# A nanobody against a TetR/AcrR family regulator

The surface this nanobody covers on its target, a TetR/AcrR family transcriptional regulator from Bacteroidales, is built from helices and nearby loops. Hydrophobic side chains from separate stretches of the chain meet there, bordered by serines, a threonine and charged residues.

Target sequence: MEQTSISSEAYIRLLDAIFPIILKNGMKATTMDKVAACLSMSKRTLYEIFDSKEEMLKQVIGYSHKKHIENLCRIFKEADTVMEAFYLTLKTHQSVMGQASAAFYQEMDSSYARLRPVYDNQSDTWQRNMLKAIDDGIKQGVFRSDVNYPILLRMFRIQMESLKRMEEFLPQDVTLNEAFDTISIIFLRSIASQEGAKILERIKNSYS

Starting nanobody: EVQLVESGGGLVQAGGSLRLSCVASGITVEDDLLAWYRQPPGNERDWVATIFAGHTDYADSVKGRFTVSRDNAKNTLYLQMNSLEPEDTATYYCWDAFGKIWGQGTLVTVSS

Modelled complex:
């Protein structure tokens, strides 16, 4: 896989530097020439590190996804409540959406779908993890128990995925990030218990 | 924060040699993608050389005359310039590609 004498830290930094280029341009437009030009390196050096464009995309997207999952695990481990964990998780997703183009998401659904397992491992896994976290939040008294969560979570995911692809339907002066934030806060408010709502307002004030 | 400080520029006669230094802080030169650029008077910055993970590359105009290297213990990038020609006259800049940070530059003047 990694056959050069490059250090693990240098390799990881290279992957982190390429990922924004992929997000901005999509996979099709992210050629080896473009990456080399953006990073002021030769195409020769890039090919000594990655056997092909396909391998480069796989390694960058795979590492970025792994790093994202590790970050989510840390958020849930360190947060005082699941409400805080959900808020921070949504803020993390908002940050990625601010960099990503429609081309990235559309290509992941179509011409580059073979990279999807590396990027978004399983939608069933996501839903199972969210339902488990929701159960924990109900036990903590921060989420209400009278919601059909399997349906709500699926509808929320459909909203988020549609938003990524349909930016042109937003009002002219509304960014994708503003829309994501609005929908995310409405979602959190809709599942909050009385105590959870107080916690959410405190968290929003401390992070804004 | 990341900071790059070039030094070693000056006036040199054609055919002479000069070594430029770029001292880095806030990054580790061993793990970073670093490059030298130069800006001739009244012109745009031109790429000169790059070093990353033991790989070096050079612009055609400087191949065989210039050598990029680093000293990891001093966290310093070097450009050894030999057989200097008047067309090498420029302000030389150190560039950190990952952080997108420029140094302040050091002027090299090659007299005929």
């Amino acid at each position: 896989m990694e056959q050069t004498s490059i250090s693990s830290e240098a390799y990881i930094r290279l992957l982190d530097a390429i990922f924004p280029i992929i997000l901005k341009n999509g996979m099709k437009a992210t050629t080896m020439d473009k990456v080399a030009a953006c990073l002021s390196m030769s195409k020769r050096t890039l090919y000594e590190i990655f056997d092909s464009k396909e391998e480069m995309l796989k390694q960058v997207i795979g590492y970025s996804h792994k790093k994202h999952i590790e970050n989510l695990c840390r958020i849930f481990k360190e947060a005082d409540t699941v409400m805080e964990a959900f808020y921070l998780t949504l803020k993390t997703h908002q940050s990625v959406m601010g960099q990503a183009s429609a081309a990235f998401y559309q290509e992941m659904d179509s011409s580059y779908a073979r990279l999807r397992p590396v990027y978004d491992n399983q939608s069933d896994t996501w839903q199972r993890n969210m339902l488990k976290a929701i159960d924990d939040g109900i036990k903590q008294g921060v989420f209400r128990s009278d919601v059909n969560y399997p349906i709500l979570l699926r509808m929320f995911r459909i909203q988020m995925e549609s938003l990524k692809r349909m930016e042109e339907f937003l009002p002219q002066d509304v960014t994708l990030n503003e829309a994501f934030d609005t929908i995310s806060i409405i979602f959190l408010r809709s599942i909050a218990s009385q105590e959870g709502a107080k916690i959410l307002e405190r968290i929003k004030n401390s992070y804004s | 924060e990341v900071q790059l400080v070039e030094s070693g520029g000056g006036l040199v006669q054609a055919g002479g040699s000069l070594r430029l230094s770029c001292v880095a802080s806030g990054i580790t030169v061993e793990d970073d993608l670093l490059a030298w650029y130069r800006q001739p008077p009244g012109n745009e910055r031109d790429w000169v050389a790059t070093i990353f993970a033991g790989h070096t590359d050079y612009a055609d105009s400087v191949k065989g005359r210039f050598t990029v290297s680093r000293d990891n213990a001093k966290n310093t990038l070097y450009l050894q310039m030999n057989s200097l020609e008047p067309e090498d006259t420029a302000t030389y800049y150190c560039w950190d590609a990952f952080g997108k940070i420029w140094g302040q530059g050091t002027l090299v003047t090659v007299s005929s």

All structures and binding outcomes described here come from computational prediction, not from measurement. Residues are numbered sequentially along each chain, without an antibody numbering scheme.

The nanobody engages the target mainly through its variable loops. In CDR1, Asp31 hydrogen-bonds to target Ser7, Asp32 forms a salt bridge with target Arg13, and Leu33 rests on target Leu39 and Met41. CDR2 runs from the hydrophobic patch around target Ile6 to the polar residues around target Thr45, while Phe98 of CDR3 lies on the helix that carries Arg13. Each round mutates the nanobody and compares the result with the best design so far.

## CDR2 and the polar patch around target Thr45

Round 1 makes the mutation Asp57→Tyr in CDR2, and the variant ranks about level with the starting design. The aspartate hydrogen-bonds to target Ser42 and Thr45 and forms a salt bridge with Arg44, a natural arrangement for a small carboxylate. With tyrosine, the nanobody adopts a different pose, in which the ring lies against target Lys66 and Ile69. The tie therefore does not show that tyrosine suits the original site. Asp57 is retained.

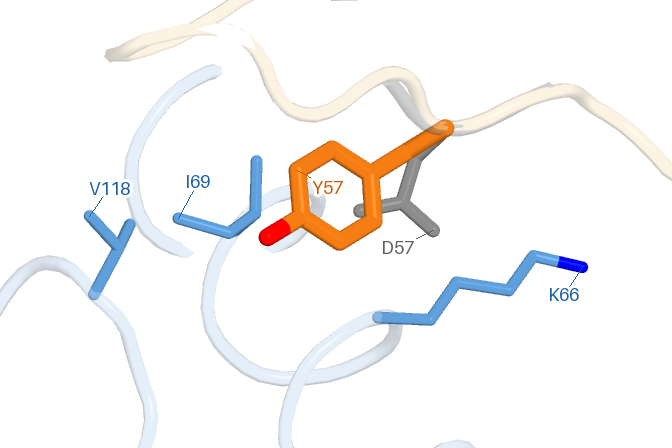
Asp57→Tyr near target Lys66, Ile69 and Val118, with the old binder laid onto the new pose, the old side chain in gray, the new one in orange and target residues in blue. Throughout, dashed lines are the polar contacts of just the one model drawn; the text goes by what most predictions agree on, which may be fewer bonds.

Round 2 tries Asp57→Ser, which is predicted to bind worse. Serine can form hydrogen bonds, but it is shorter than aspartate and has no charge to pair with target Arg44. The variant yields no reliable pose, so loss of that polar network is only a plausible explanation. The starting design stays in place.

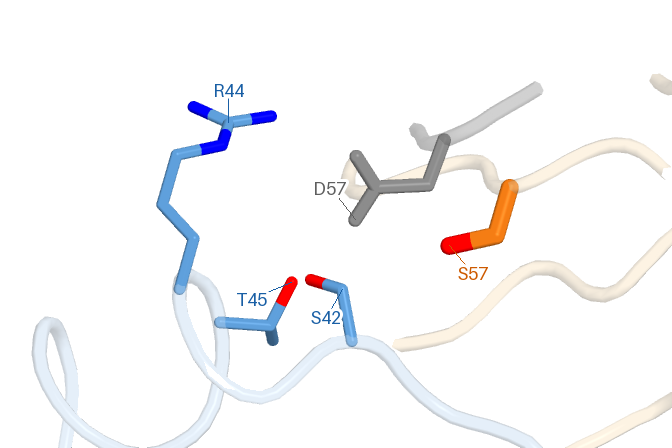
Asp57→Ser, shown with target Ser42, Arg44 and Thr45.

In round 3, Asp57→Gly ranks far lower than the starting design. Glycine offers no side chain to target Ser42, Arg44 or Thr45, and it makes the backbone more flexible. Again the placement of the nanobody is uncertain, but the result suggests that the carboxylate helps to hold the original pose. The mutation is discarded.

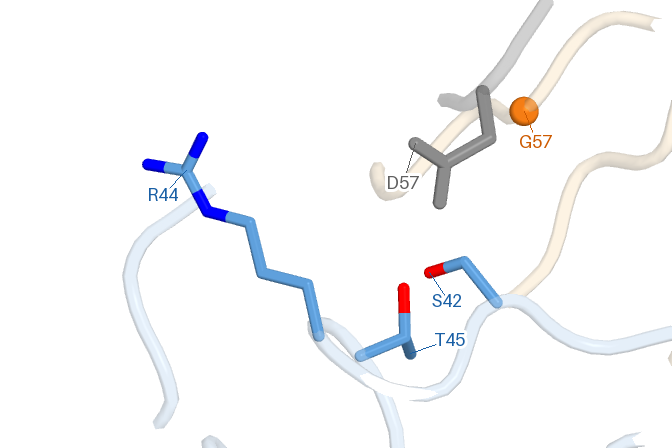
Asp57→Gly, shown with target Ser42, Arg44 and Thr45.

## CDR2 and its neighbors along the target's loops

Round 4 introduces Gly54→Lys in CDR2, a mutation expected to enhance affinity. The glycine has no consistent contact with the target, whereas the lysine lies against Ser5 in the target's N-terminal loop. Nanobody Thr50 also gains packing against target Ser40. No salt bridge appears, so the benefit may come from added contact surface or a less flexible CDR2. This variant becomes the best design so far.

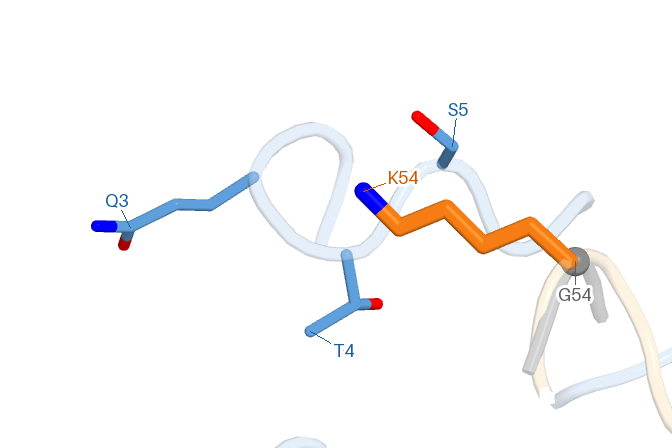
Gly54→Lys, shown with target Gln3, Thr4 and Ser5.

Round 5 combines Ala35→Val in CDR1 with Lys54→Arg and Asp57→Leu in CDR2, and the variant underperforms by a wide margin in silico. Some contacts grow: Val35 presses on target Ser40, which the alanine only grazes, Arg54 adds a hydrogen bond to target Ser5, and nanobody Phe52 reaches target Met41. Leu57, however, merely touches target Ser42, giving up the aspartate's hydrogen bonds and salt bridge. Nanobody Leu33, Tyr37 and His55 also lose their packing on target Leu39, Ser40 and Glu48, respectively. The loss of Asp57 is a reasonable suspect, although this round cannot separate the mutations. None is kept.

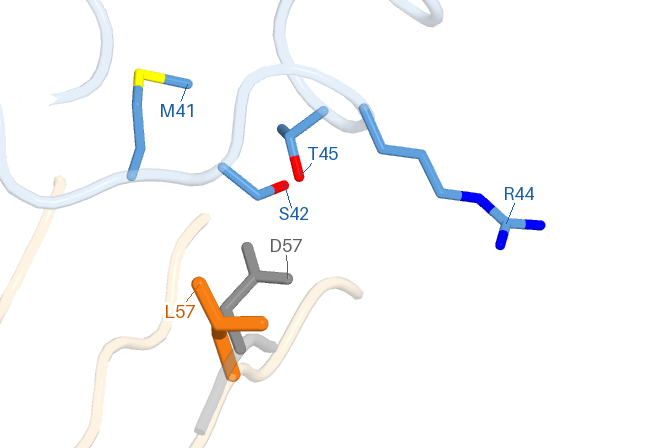
Asp57→Leu, shown with target Met41, Ser42, Arg44 and Thr45.

Round 6 brings together Leu33→Gln in CDR1, Asp57→Ser in CDR2 and Ala97→Val in CDR3. The result is predicted to bind far worse, and it has no dependable pose. Glutamine puts a polar amide where leucine covers the hydrophobic target residues Leu39 and Met41, and valine adds bulk where alanine lightly meets Leu39. Since Ser57 is already unfavorable alone, the cost of the other two mutations is unknown. The Lys54 design stands.

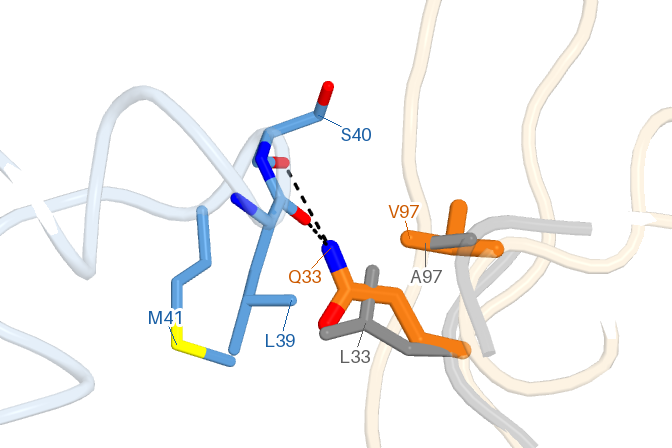
Leu33→Gln and Ala97→Val, shown with target Leu39, Ser40 and Met41.

In round 7, the CDR2 mutations Thr50→Ile, Phe52→Val and Thr56→Ser together rank far lower. Isoleucine lacks the hydroxyl with which Thr50 bonds to the backbone of target Ser40. Valine is much smaller than the Phe52 ring, which spans target Ile6, Ala10, Leu14 and Ile49. Thr56 bonds to target Arg44 through its backbone, which serine could in principle also do. With no trustworthy pose, the first two mutations are the likelier causes on chemical grounds alone. All three are dropped.

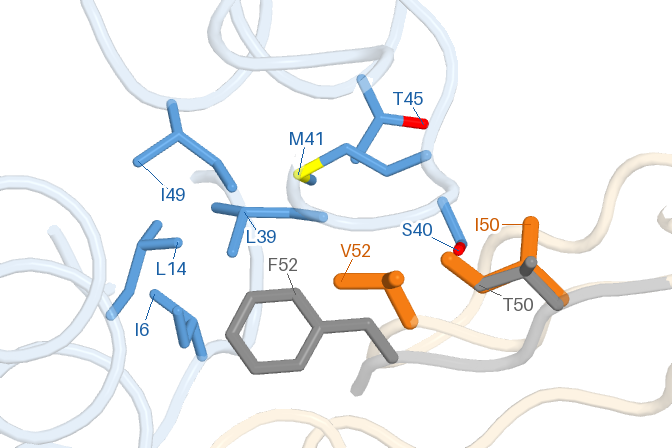
Phe52→Val and Thr50→Ile, with the variant laid onto the earlier design's pose among target Ile6, Leu14, Leu39, Ser40, Met41, Thr45 and Ile49.

## CDR3 beside target Arg13 and Cys38

Round 8 makes the mutation Gly99→Glu in CDR3, and the variant outperforms the best design so far in silico. Glycine makes no lasting contact here, but glutamate reaches target Arg13 and forms a salt bridge. The arginine, already paired with nanobody Asp32, thus gains an acidic partner from another loop. This probably outweighs the loss of packing between nanobody Thr50 and target Ser40. Glu99 is carried forward with Lys54.

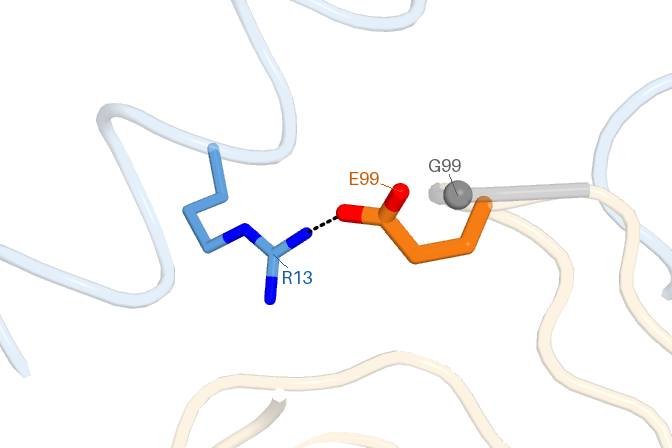
Gly99→Glu, shown with target Arg13.

Round 9 tests Lys100→Trp in CDR3, which is expected to reduce affinity. Both side chains only brush target Cys38, so the large indole finds little to cover. Elsewhere, nanobody Thr50 regains its packing on target Ser40, but the salt bridge from nanobody Asp57 to target Arg44 disappears, as does a hydrogen bond from nanobody Trp95 to Ser40. The local contact does not explain the outcome, which may reflect a small shift across the interface. Lys100 stays.

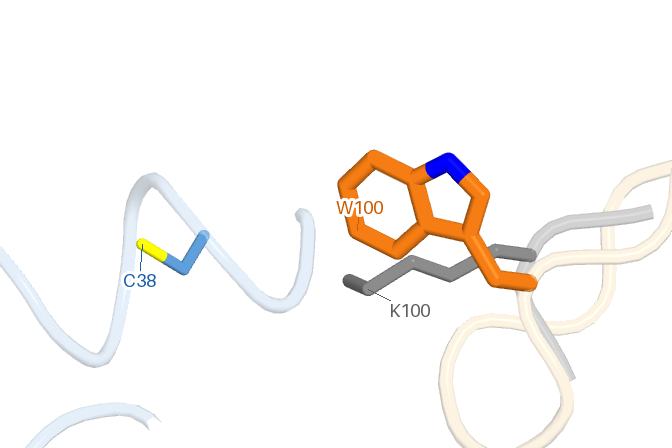
Lys100→Trp, shown with target Cys38.

## The surface around the target's N-terminal loop and helix

Round 10 joins Ala53→Thr and His55→Asn in CDR2 with Phe98→Gln in CDR3, and the variant ranks much lower. Before mutation, Ala53 touches target Ile6, His55 lies on target Thr45 and Glu48 and hydrogen-bonds to the latter, and Phe98 covers target Arg13, Leu14 and Ala17. Exchanging two flat rings for amides probably weakens this packing, but the variant has no well-defined pose and no single mutation can be blamed. The set is not adopted.

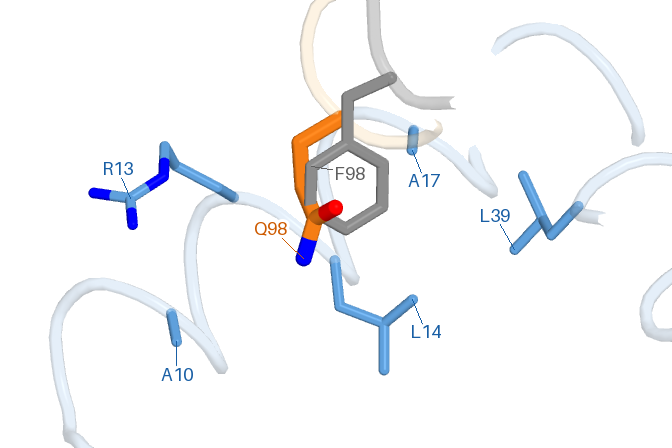
Phe98→Gln, shown with target Ala10, Arg13, Leu14, Ala17 and Leu39.

In round 11, Phe52→Gly in CDR2 is predicted to bind far worse. The mutation removes the ring that bridges target Ile6, Ala10, Leu14 and Ile49, and the nanobody no longer settles into a credible pose. Because this is the only change, the round is direct evidence that position 52 matters, most likely as a hydrophobic anchor. Phe52 is retained.

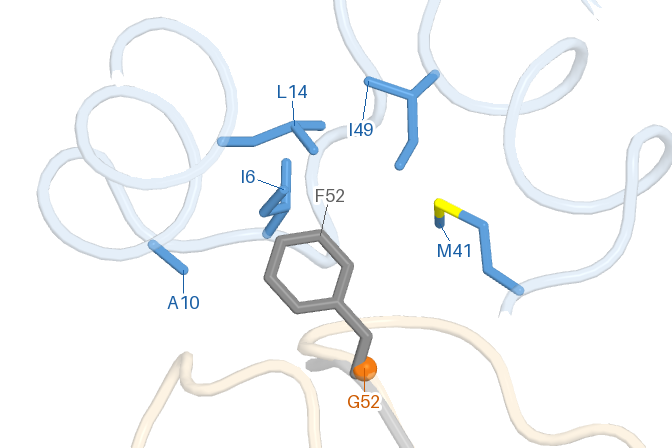
Phe52→Gly, with the variant laid onto the earlier design's pose among target Ile6, Ala10, Leu14, Met41 and Ile49.

Round 12 reverses a charge in CDR2 with Lys54→Glu, which leaves predicted affinity essentially unchanged. Glutamate rests against target Ser5 just as lysine does. The gain in round 4 therefore seems to come from replacing glycine with a side chain that reaches Ser5, whatever the sign of its charge. Lys54 remains in the best design so far.

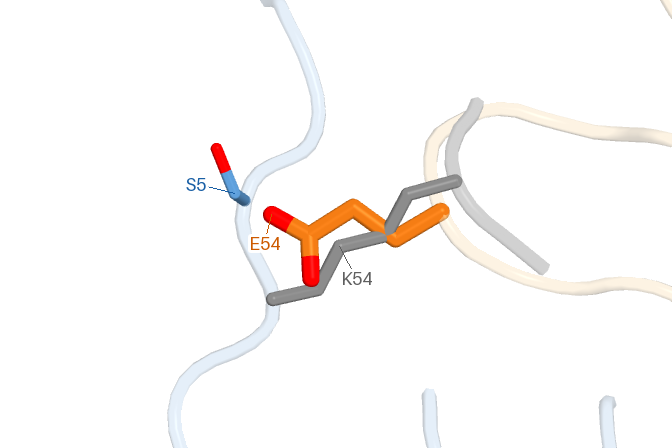
Lys54→Glu, shown with target Ser5.

Round 13 makes the mutation Glu99→Leu in CDR3, and the variant underperforms in silico. The salt bridge to target Arg13 gives way to a glancing contact. Leucine is comparable to glutamate in size, so bulk alone seems insufficient here. Unlike position 54, this position appears to depend on its charge, and Glu99 is kept.

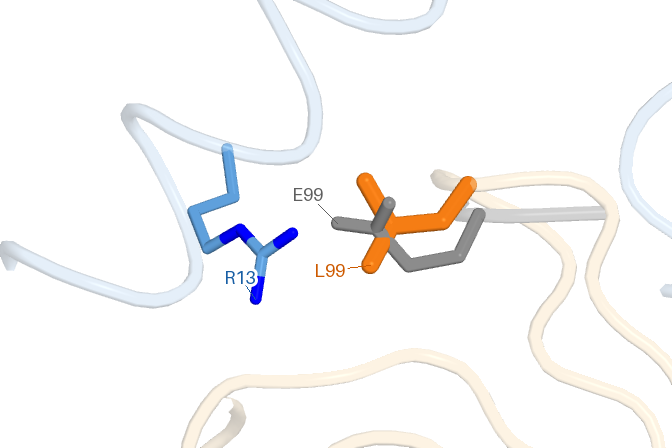
Glu99→Leu, shown with target Arg13.

## Contacts across the CDR loops

Round 14 combines Asp32→Tyr in CDR1 with Phe52→Leu and Asp57→Gln in CDR2, a set expected to reduce affinity sharply. Tyr32 lies on target Arg13 and hydrogen-bonds to it, but the salt bridges from both position 32 and nanobody Glu99 are gone. Leu52 reaches only Ile6 of the target's hydrophobic patch. Gln57 touches target Ser42 and keeps a hydrogen bond to Thr45, while losing the bond to Ser42 and the salt bridge to Arg44. Nanobody Trp95 also loses its bond to target Ser40, although Thr50 gains packing there. The damage may be cumulative, and all three mutations are rejected.

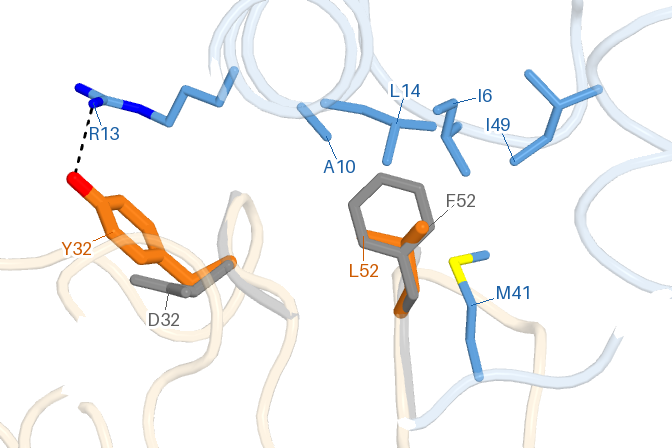
Phe52→Leu and Asp32→Tyr, shown with target Ile6, Ala10, Arg13, Leu14, Met41 and Ile49.

In round 15, the CDR2 mutations Thr50→Gln, Lys54→His and Asp57→Tyr rank far lower as a group. They replace the short hydroxyl side chain bonded to the backbone of target Ser40, the lysine beside target Ser5, and the carboxylate that engages target Ser42, Arg44 and Thr45. No convincing pose emerges to show which change matters most, and the tie seen with Tyr57 in round 1 does not extend to this combination. The best design so far is unchanged.

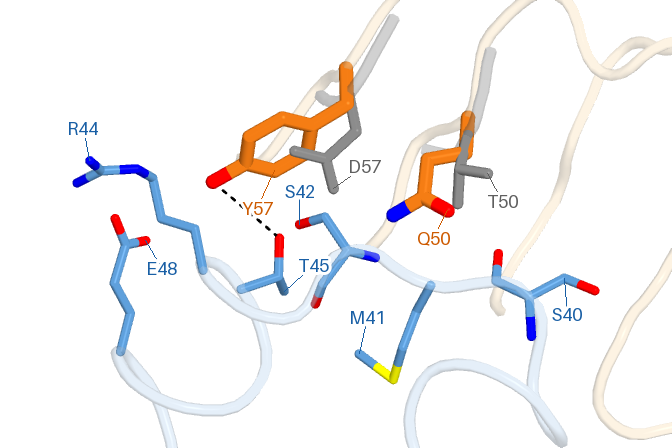
Asp57→Tyr and Thr50→Gln, shown with target Ser40, Met41, Ser42, Arg44, Thr45 and Glu48.

Round 16 combines Asp32→Ser in CDR1, Ala53→Gly in CDR2 and Ala97→Ser in CDR3, and the variant is predicted to bind better. Ser32 trades a salt bridge with target Arg13 for a hydrogen bond, while nanobody Glu99 still supplies the opposing charge. Gly53 gives up the alanine's packing on target Ile6 and only skims Ser5 and Ile6. Ser97 keeps the contact with target Leu39 and adds a hydrogen bond to its backbone.

Elsewhere, nanobody Lys54 forms a backbone-to-backbone hydrogen bond with target Ser5, and the backbone of nanobody Asp31 bonds to target Arg13, although Asp31 loses its packing on target Ala10. These small residues may let the loops settle closer to the target, but the credit belongs to the set. All three are carried forward.

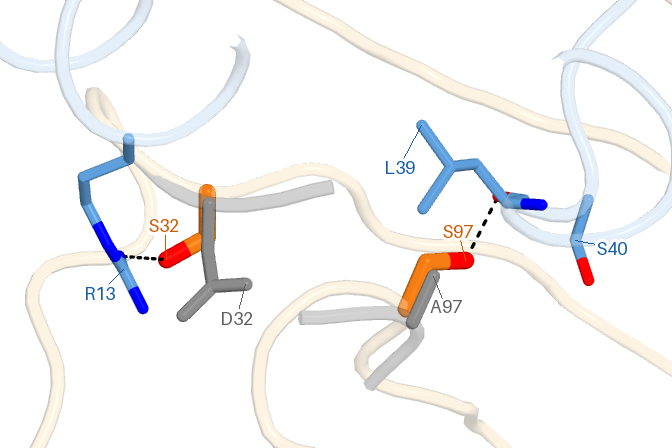
Ala97→Ser and Asp32→Ser, shown with target Arg13, Leu39 and Ser40.

## The assembled interface

The round 16 variant is the best design overall, carrying Asp32→Ser, Ala53→Gly, Gly54→Lys, Ala97→Ser and Gly99→Glu. It ranks far higher than the starting nanobody, and its interface is predicted with confidence.

Final nanobody: EVQLVESGGGLVQAGGSLRLSCVASGITVEDSLLAWYRQPPGNERDWVATIFGKHTDYADSVKGRFTVSRDNAKNTLYLQMNSLEPEDTATYYCWDSFEKIWGQGTLVTVSS

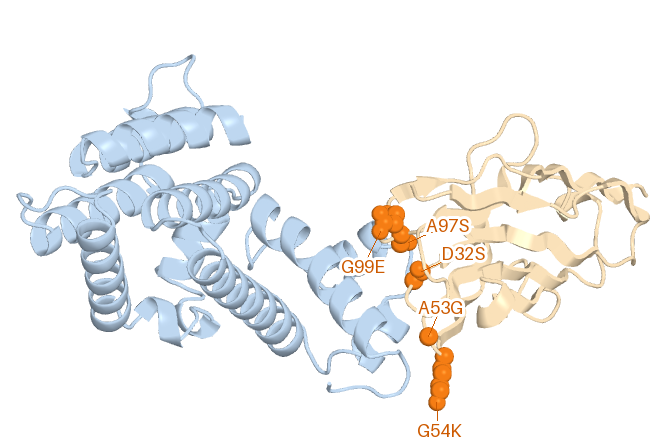
The whole final complex, with the target in pale blue, the binder in pale orange and the side chains that differ from the start as orange spheres.

## What this target wants from a binder

The predictions favor large hydrophobic side chains over the target's nonpolar surface. Nanobody Phe52, spanning target Ile6, Ala10, Leu14 and Ile49, is the best-supported anchor. Phe98 on the Arg13 helix, Leu33 on target Leu39 and Met41, and His55 on target Thr45 and Glu48 also appear worth keeping, although they are mutated only in combinations.

At the polar border, the predictions favor acidic residues at nanobody positions 57 and 99. Glu99 pairs with target Arg13. Asp57 hydrogen-bonds to target Ser42 and Thr45, though its earlier salt bridge to Arg44 is not among the final contacts. Position 54 does better with a side chain that reaches target Ser5 than with glycine, and accepts either charge. Small residues at positions 32, 53 and 97 are favored as a group, while nanobody Tyr37, Thr50, Trp95, Ser97 and Lys100 supply hydrogen bonds along target Cys38 to Ser40.

The predictions argue against shrinking Phe52, removing the carboxylate at position 57 or 99, and placing tryptophan at position 100, where it finds almost no target surface to cover.